The target is an XRE family transcriptional regulator from an unclassified Streptomyces.

Target sequence: MQTQRETTAEARALRDTTEQSIAGIARFLQDTFSQRVVAFIAGIEDPKQVGKWCREQNAPRFDSEMRLRTAYQIFKFIESAENLHTARAWMIGMNPQLDDDSPLQAIASERYKEVMTAARAYLQGDL

Starting binder: SDEARQKLIDRKFFRYQKAQKELQKLLEEMRKNGGKANEKQWEEVDKLYQEMMKLLEKIIDKIQ

This is the structural model for those sequences.
Amino acid sequence: MQTQRETTAEARALRDTTEQSIAGIARFLQDTFSQRVVAFIAGIEDPKQVGKWCREQNAPRFDSEMRLRTAYQIFKFIESAENLHTARAWMIGMNPQLDDDSPLQAIASERYKEVMTAARAYLQGDL
Amino acid sequence: SDEARQKLIDRKFFRYQKAQKELQKLLEEMRKNGGKANEKQWEEVDKLYQEMMKLLEKIIDKIQ
């Protein structure tokens, strides 16, 4: 059963993701992972486009934005419940619950419900 | 060829998985120690993470 802190972390991650601009999310993900990885998450081939999003020179299409917002939400959920190092390692690691895809790969494939379920299971497995 | 490209991708995935297992083990040991770690342990966590990121980017480039 999730602790009260873990439930609060999930609610806070959703709130933070909703309130943060897409440019802010892109900057955070670029700094946390890399520009190339953000392009992969977003489903685009040219990483330089990510830089344009970060500088607010244009905006991603809805499908790319949803991928980035989902990645941000999941990262913040794990980070708030654990720490930055665990969150970034979890996001790129191969995950048996995701058919050995990483959470980032699954997000790029728009498997959002599966990734959120995997994140909750990961945090609960500590108990 | 497609076969050669796939074998190169497979070898990078193997190295990626190995680095992941080492990083997971280190993070779990730190958690069991109350989350406490010295500077060298955090440097090793970062080193393993950066190795995984480097391999990930190469894997991404090969599949696109």
């Amino acid at each position: 059963m999730q602790t009260q802190r873990e439930t609060t972390a999930e609610a806070r991650a959703l709130r933070d993701t909703t309130e943060q601009s897409i440019a802010g999310i892109a900057r955070f993900l670029q700094d946390t992972f890399s520009q190339r990885v953000v392009a992969f998450i977003a489903g685009i081939e040219d990483p330089k486009q990510v830089g344009k999003w970060c500088r607010e020179q244009n905006a991603p299409r809805f499908d790319s934005e949803m991928r980035l917002r989902t990645a941000y939400q999941i990262f913040k959920f794990i980070e708030s419940a654990e720490n930055l190092h665990t969150a970034r390692a979890w996001m790129i690691g191969m995950n048996p619950q995701l058919d050995d895809d990483s959470p980032l790969q699954a997000i790029a494939s728009e498997r959002y419900k599966e990734v959120m379920t995997a994140a909750r299971a990961y945090l609960q497995g500590d108990l | 060829s497609d076969e050669a490209r796939q074998k190169l991708i497979d070898r990078k995935f193997f190295r990626y998985q190995k680095a992941q297992k080492e990083l997971q083990k280190l993070l779990e040991e730190m958690r069991k120690n109350g989350g406490k770690a010295n500077e060298k342990q955090w440097e090793e966590v970062d080193k393993l993470y950066q190795e995984m990121m480097k391999l990930l980017e190469k894997i991404i480039d090969k599949i696109q």

All structures and outcomes here are predictions from a structural model, and none has been verified by experiment.

The first mutant, L23N, was predicted to diminish binding. L23, in the binder's first helix, had rested against the target's A89, and asparagine replaced that nonpolar contact with a hydrogen bond to the A89 backbone. The binder's F13, Y16 and L56 also lost packing, so the new bond apparently did not pay for a looser fit. The starting design remained the reference.

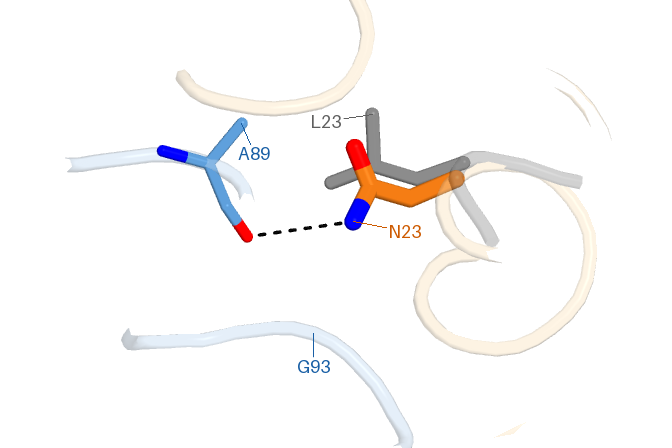
L23N near the target's A89 and G93, with the old side chain in gray, the new one in orange and target residues in blue. Here and below, any dashes link polar atoms that lie close in one sampled model; the text goes by what most predictions agree on, which may be fewer bonds.

With Y49Q, predicted affinity fell sharply. Y49, in the binder's second helix, had lain against the target's R88 and I92 while hydrogen bonding to the backbone of T32. With glutamine, the model could not place the binder reliably. A flexible amide is probably a poor substitute for the broad face of a ring.

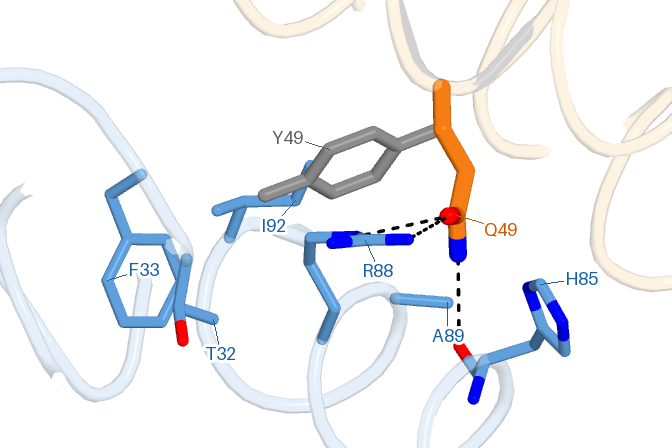
Y49Q among the target's T32, F33, H85, R88, A89 and I92.

V45S was computed to be favorable and became the reference. The valine, in the second helix, had touched the target's H85, whereas serine made no consistent contact, and the binder's Y16 stopped packing against the target's I92. These losses do not explain the gain.

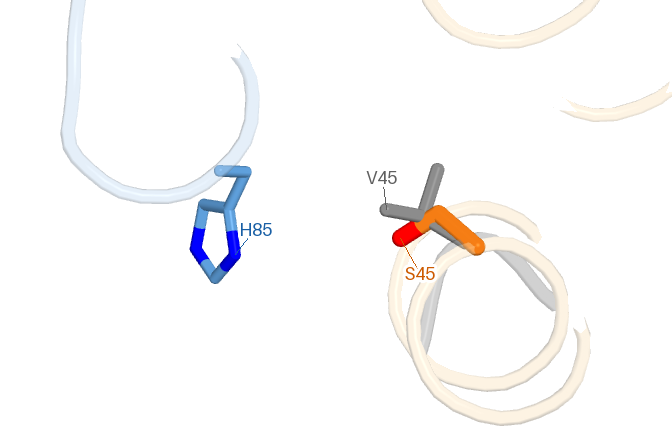
V45S beside the target's H85.

Predicted affinity fell for D46S/L56V. In the second helix, D46 had formed a salt bridge with the target's R88, and L56 had covered the target's V37 and I92. The shorter replacements only grazed those partners. Losing the charge pair, the hydrophobic reach or both could account for the result, and the reference stood.

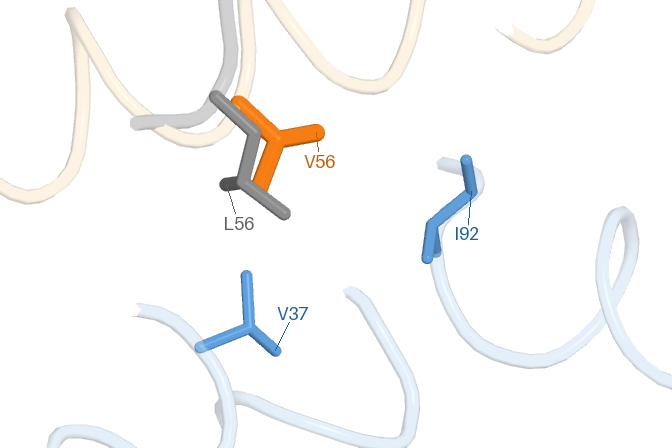
L56V with the target's V37 and I92.

Q20M/Y49L was computed to be strongly unfavorable, and gave no dependable model of the complex. Q20, in the first helix, had lain along the target's loop at G93 and M94 and hydrogen bonded to the M94 backbone, a bond methionine is ill suited to keep. Leucine at 49 gave up both ring and hydroxyl. The earlier Y49Q result suggests that losing the tyrosine could have been enough, though the swaps were not separated.

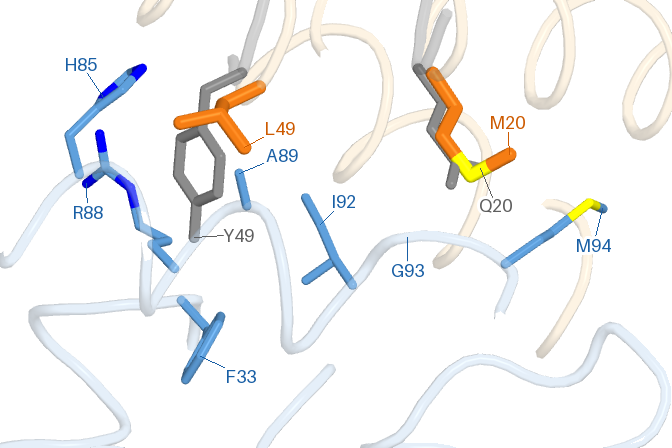
Q20M and Y49L with the target's F33, H85, R88, A89, I92, G93 and M94.

Y16L was predicted to diminish binding. The tyrosine had reached from the first helix to hydrogen bond with the backbone of the target's I92. Leucine, with no polar group to offer, only brushed the target's M94, and the binder's L56 slipped off the target's V37. Position 16 seemed to benefit from a hydrogen bond donor.

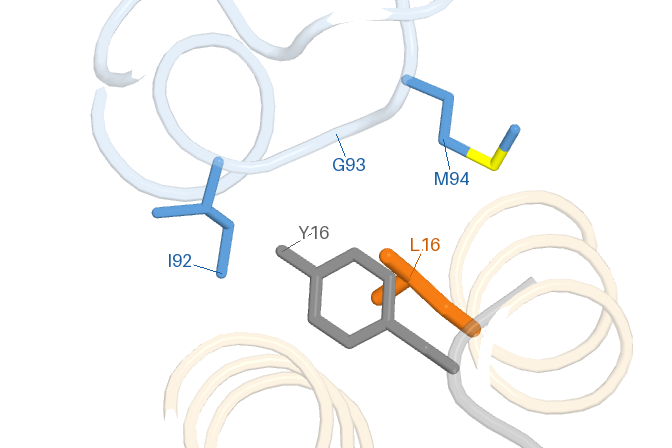
Y16L near the target's I92, G93 and M94.

Y49I/E57P brought a steep fall in predicted affinity, and the binder's placement was again uncertain. Besides removing the ring at 49, this mutant gave up E57's hydrogen bond to the target's S34 and its packing against R36. Proline also tends to disrupt a helix, so either swap could have done the damage.

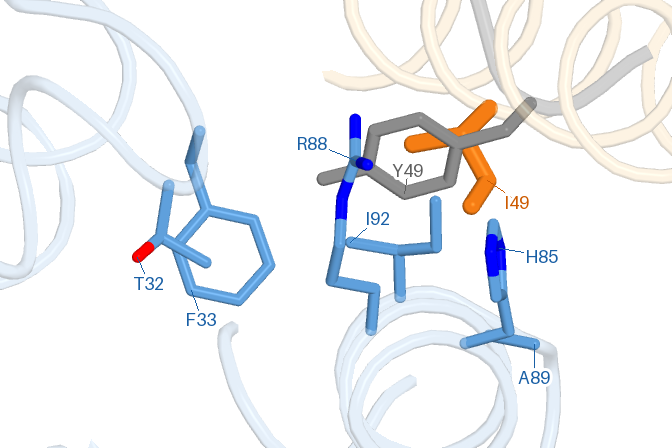
Y49I among the target's T32, F33, H85, R88, A89 and I92.

W42I/Y49F/M53L was predicted to boost binding, and all three second-helix swaps were carried forward. Phenylalanine lost the hydrogen bond to the target's T32, but kept the packing on R88, A89 and I92 and added F33. Isoleucine at 42 had only a light touch on the target's H85, where tryptophan had packed, and leucine at 53 kept the target's F33 while releasing V37 and I92. Elsewhere, the binder's L27 settled against the target's H85 and T86, and R31 formed a salt bridge with the target's D126. No single swap can take the credit, but the hydroxyl at 49 appeared dispensable when the ring stayed.

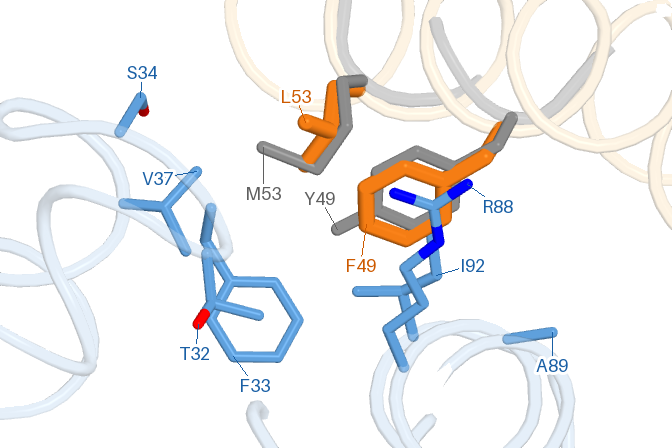
Y49F and M53L with the target's T32, F33, S34, V37, R88, A89 and I92.

Predicted affinity rose with Y16H/S45I, which became the new reference. Histidine preserved the hydrogen bond to the backbone of the target's I92 and leaned on G93 in place of M94, while the binder's F13 picked up M94. Isoleucine at 45 packed against the target's H85, which serine had hardly reached. The binder's R31 also exchanged the target's D126 for a salt bridge with E82 and a hydrogen bond to Y122. Any of these changes may have helped. Since serine had earlier outperformed valine at 45, the gain cannot simply be put down to more bulk there.

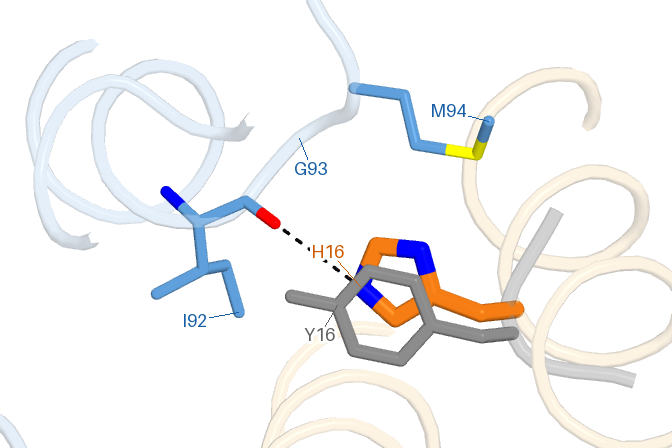
Y16H beside the target's I92, G93 and M94.

R31L was computed to be highly unfavorable. Leucine could still lie against the target's Y122, but could neither hydrogen bond to it nor pair with E82. The binder's D46 and I60 gained contacts, while F13, L27 and E57 lost some. The size of the drop suggests that arginine's long, charged side chain anchored this end of the first helix.

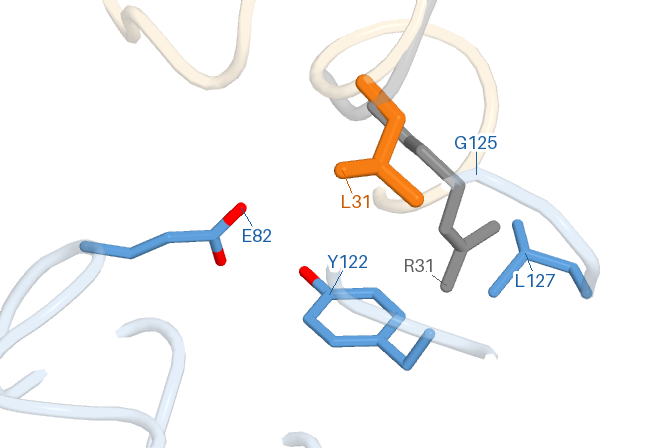
R31L near the target's E82, Y122, G125 and L127.

M52A left predicted affinity essentially unchanged, and the reference was kept. Alanine, in the second helix, still touched the target's I92 as methionine had, but the binder shifted. Its F13 and H16 lost their hold on the target's I92 to M94 stretch, while Q20 and K21 made new contacts there. Those gains and losses may have roughly canceled.

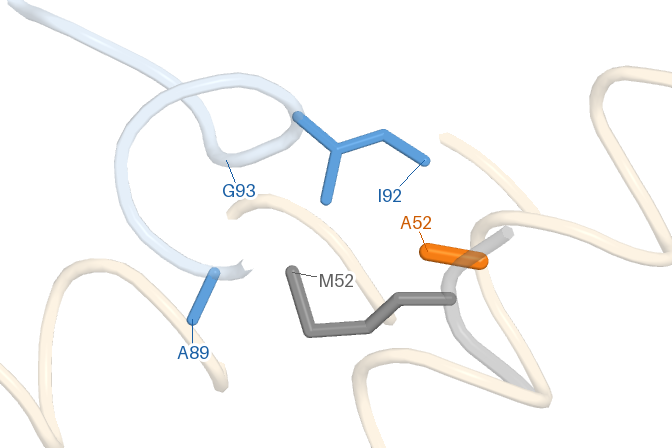
M52A with the target's A89, I92 and G93.

H16Y/E57N was computed to be unfavorable. The restored tyrosine kept the bond to the target's I92 backbone and packed on M94 instead of G93. Asparagine still bonded to the target's S34, but lost glutamate's packing on R36 and V37 and had no negative charge to complement that arginine. The binder's R31 and Q64 also lost their hydrogen bonds to the target's Y122 and R36, respectively. The cost could have come from either swap.

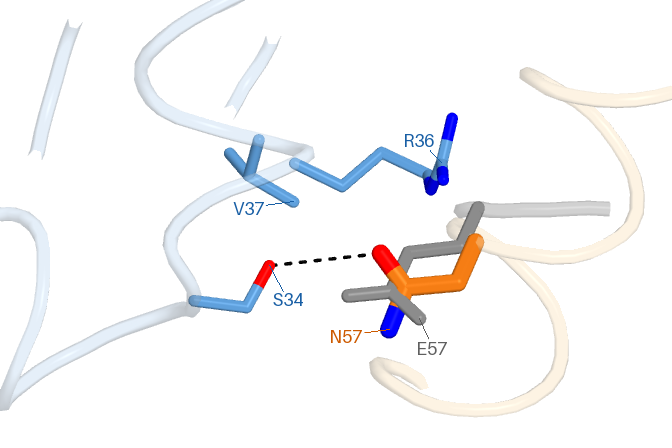
E57N beside the target's S34, R36 and V37.

For Q20F/F49W, predicted affinity fell. Both larger side chains added contact with the target's A89, but phenylalanine at 20 sacrificed the hydrogen bond to the target's M94 backbone, and the binder's F13, H16 and E57 lost packing. The missing bond or crowding by the bigger rings may have outweighed the added surface.

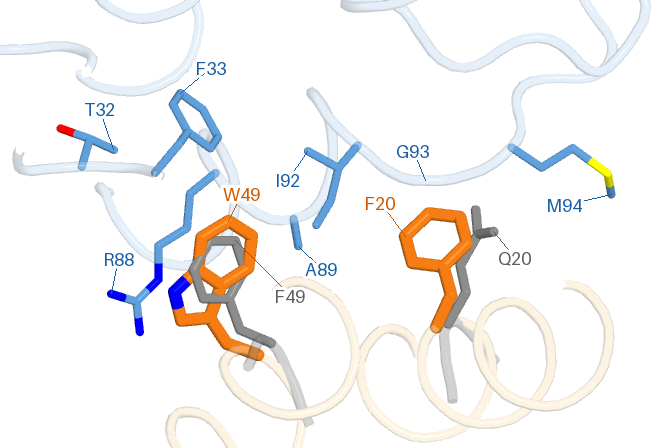
Q20F and F49W with the target's T32, F33, R88, A89, I92, G93 and M94.

E57N/I60L was predicted to diminish binding greatly. Asparagine again kept only the bond to the target's S34, while leucine at 60, near the end of the second helix, spread from the target's F40 onto R36 and V37. The binder shifted, and despite new contacts along its first helix, F13 and H16 lost their grip on the target's I92 to M94 stretch. Both mutants carrying E57N had fared worse, which casts suspicion on that swap without isolating it.

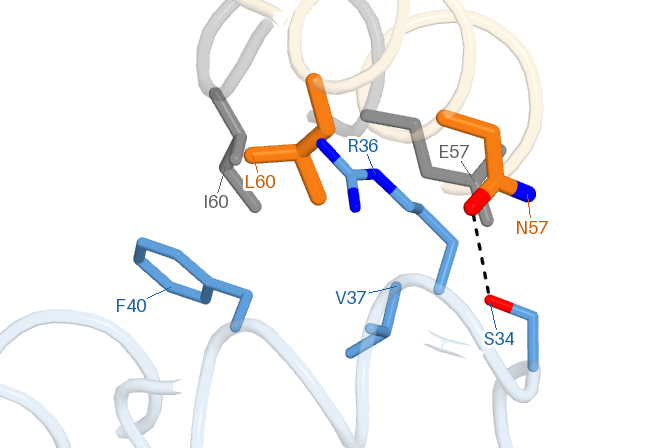
E57N and I60L with the target's S34, R36, V37 and F40.

Predicted affinity fell a long way with R31V/D61E. Valine touched the target's Y122 but lost arginine's polar bonds to it and to E82. Near the binder's C terminus, glutamate lay against the target's R36 without forming the salt bridge that aspartate had made, despite carrying the same charge. The binder also moved, loosening F13 and H16. Losing charge pairs at both ends of the interface plausibly explains the large effect.

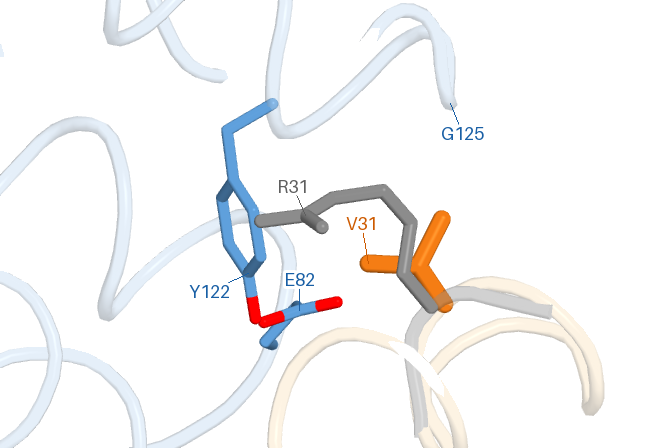
R31V near the target's E82, Y122 and G125.

L23N/R31V was computed to be unfavorable. Asparagine again traded packing on the target's A89 for a bond to its backbone, and valine again kept only a nonpolar touch on the target's Y122. As the binder shifted, F13 and H16 lost contacts, while L27 found the target's A89, W90 and Y122. That rearrangement may have cushioned the fall, which was smaller than in the other mutants lacking R31.

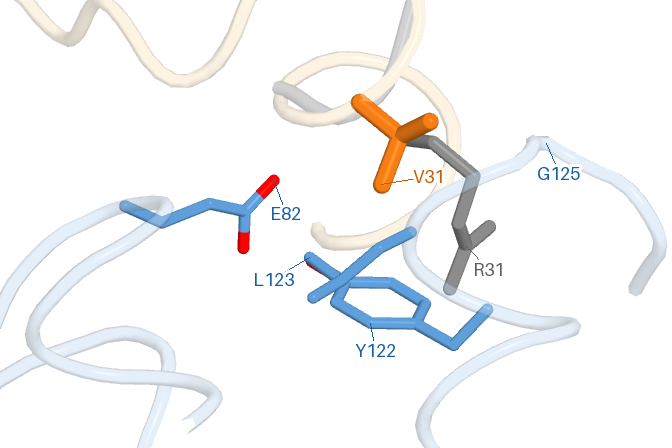
R31V with the target's E82, Y122, L123 and G125.

K32A/E43K was computed to be about neutral and was not kept. Neither position, one in each helix, made lasting contact with the target before or after, which probably explains why even a charge reversal mattered little. The binder's Q64 lost its hydrogen bond to the target's R36 at no evident cost.

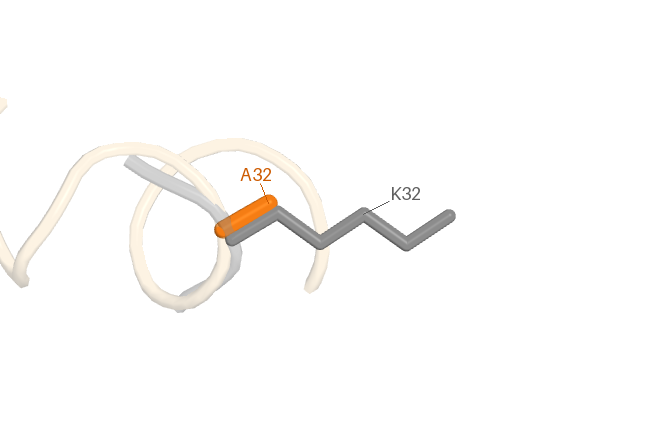
K32A, with no target residue close enough to be drawn.

L27Y was predicted to diminish binding. Leucine had fitted against the target's H85 and T86, whereas tyrosine reached to Y122 and hydrogen bonded to the W90 backbone. The binder's R31, one helical turn away, lost its bonds to the target's E82 and Y122. The larger ring may have gained its contacts by displacing a more valuable neighbor.

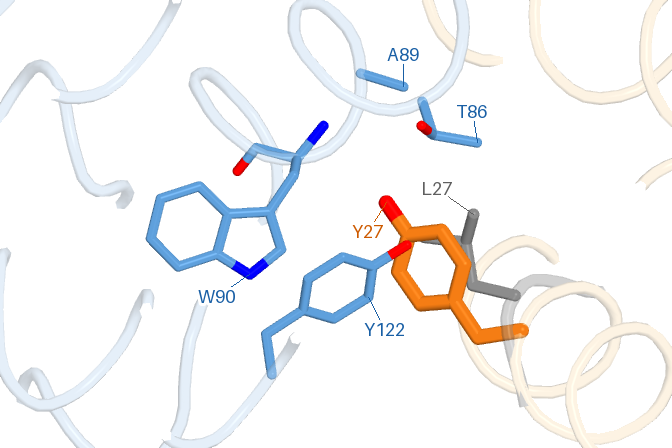
L27Y among the target's T86, A89, W90 and Y122.

The best design overall was the reference reached with Y16H/S45I. It differed from the start by Y16H/W42I/V45I/Y49F/M53L, had a confidently modelled interface and was predicted to bind far better.

Final binder: SDEARQKLIDRKFFRHQKAQKELQKLLEEMRKNGGKANEKQIEEIDKLFQEMLKLLEKIIDKIQ

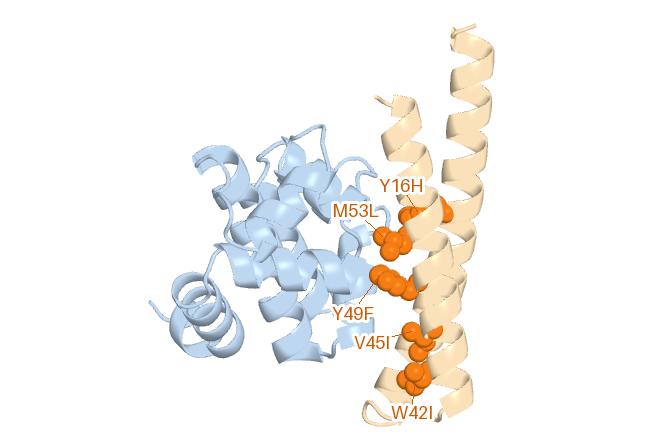
The whole final complex, with the target in pale blue, the binder in pale orange and the side chains that differ from the start as orange spheres.

For this target, the predictions favor a hydrophobic center bordered by well-placed polar contacts. The clearest preferences are an aromatic ring at binder position 49, phenylalanine in the best design, against the target's F33, R88 and I92, and arginine at 31 to reach the target's E82 and Y122. Leucine suits binder positions 23 and 27, over the target's A89, H85 and T86. Along the target's I92 to M94 stretch, the predictions favor side chains that can hydrogen bond to the backbone, such as histidine at 16 and glutamine at 20.

With less certainty, because these positions changed only alongside others, they favor aspartate at 46 for the target's R88, glutamate at 57 and aspartate at 61 around the target's S34 and R36, leucine at 53 and 56, and isoleucine at 42, 45 and 60. Binder positions 32, 43 and 52 appear tolerant. The predictions argue against removing the ring at 49, putting a nonpolar residue at 31, or accepting a new hydrogen bond or a bulkier side chain at the expense of the contacts around it.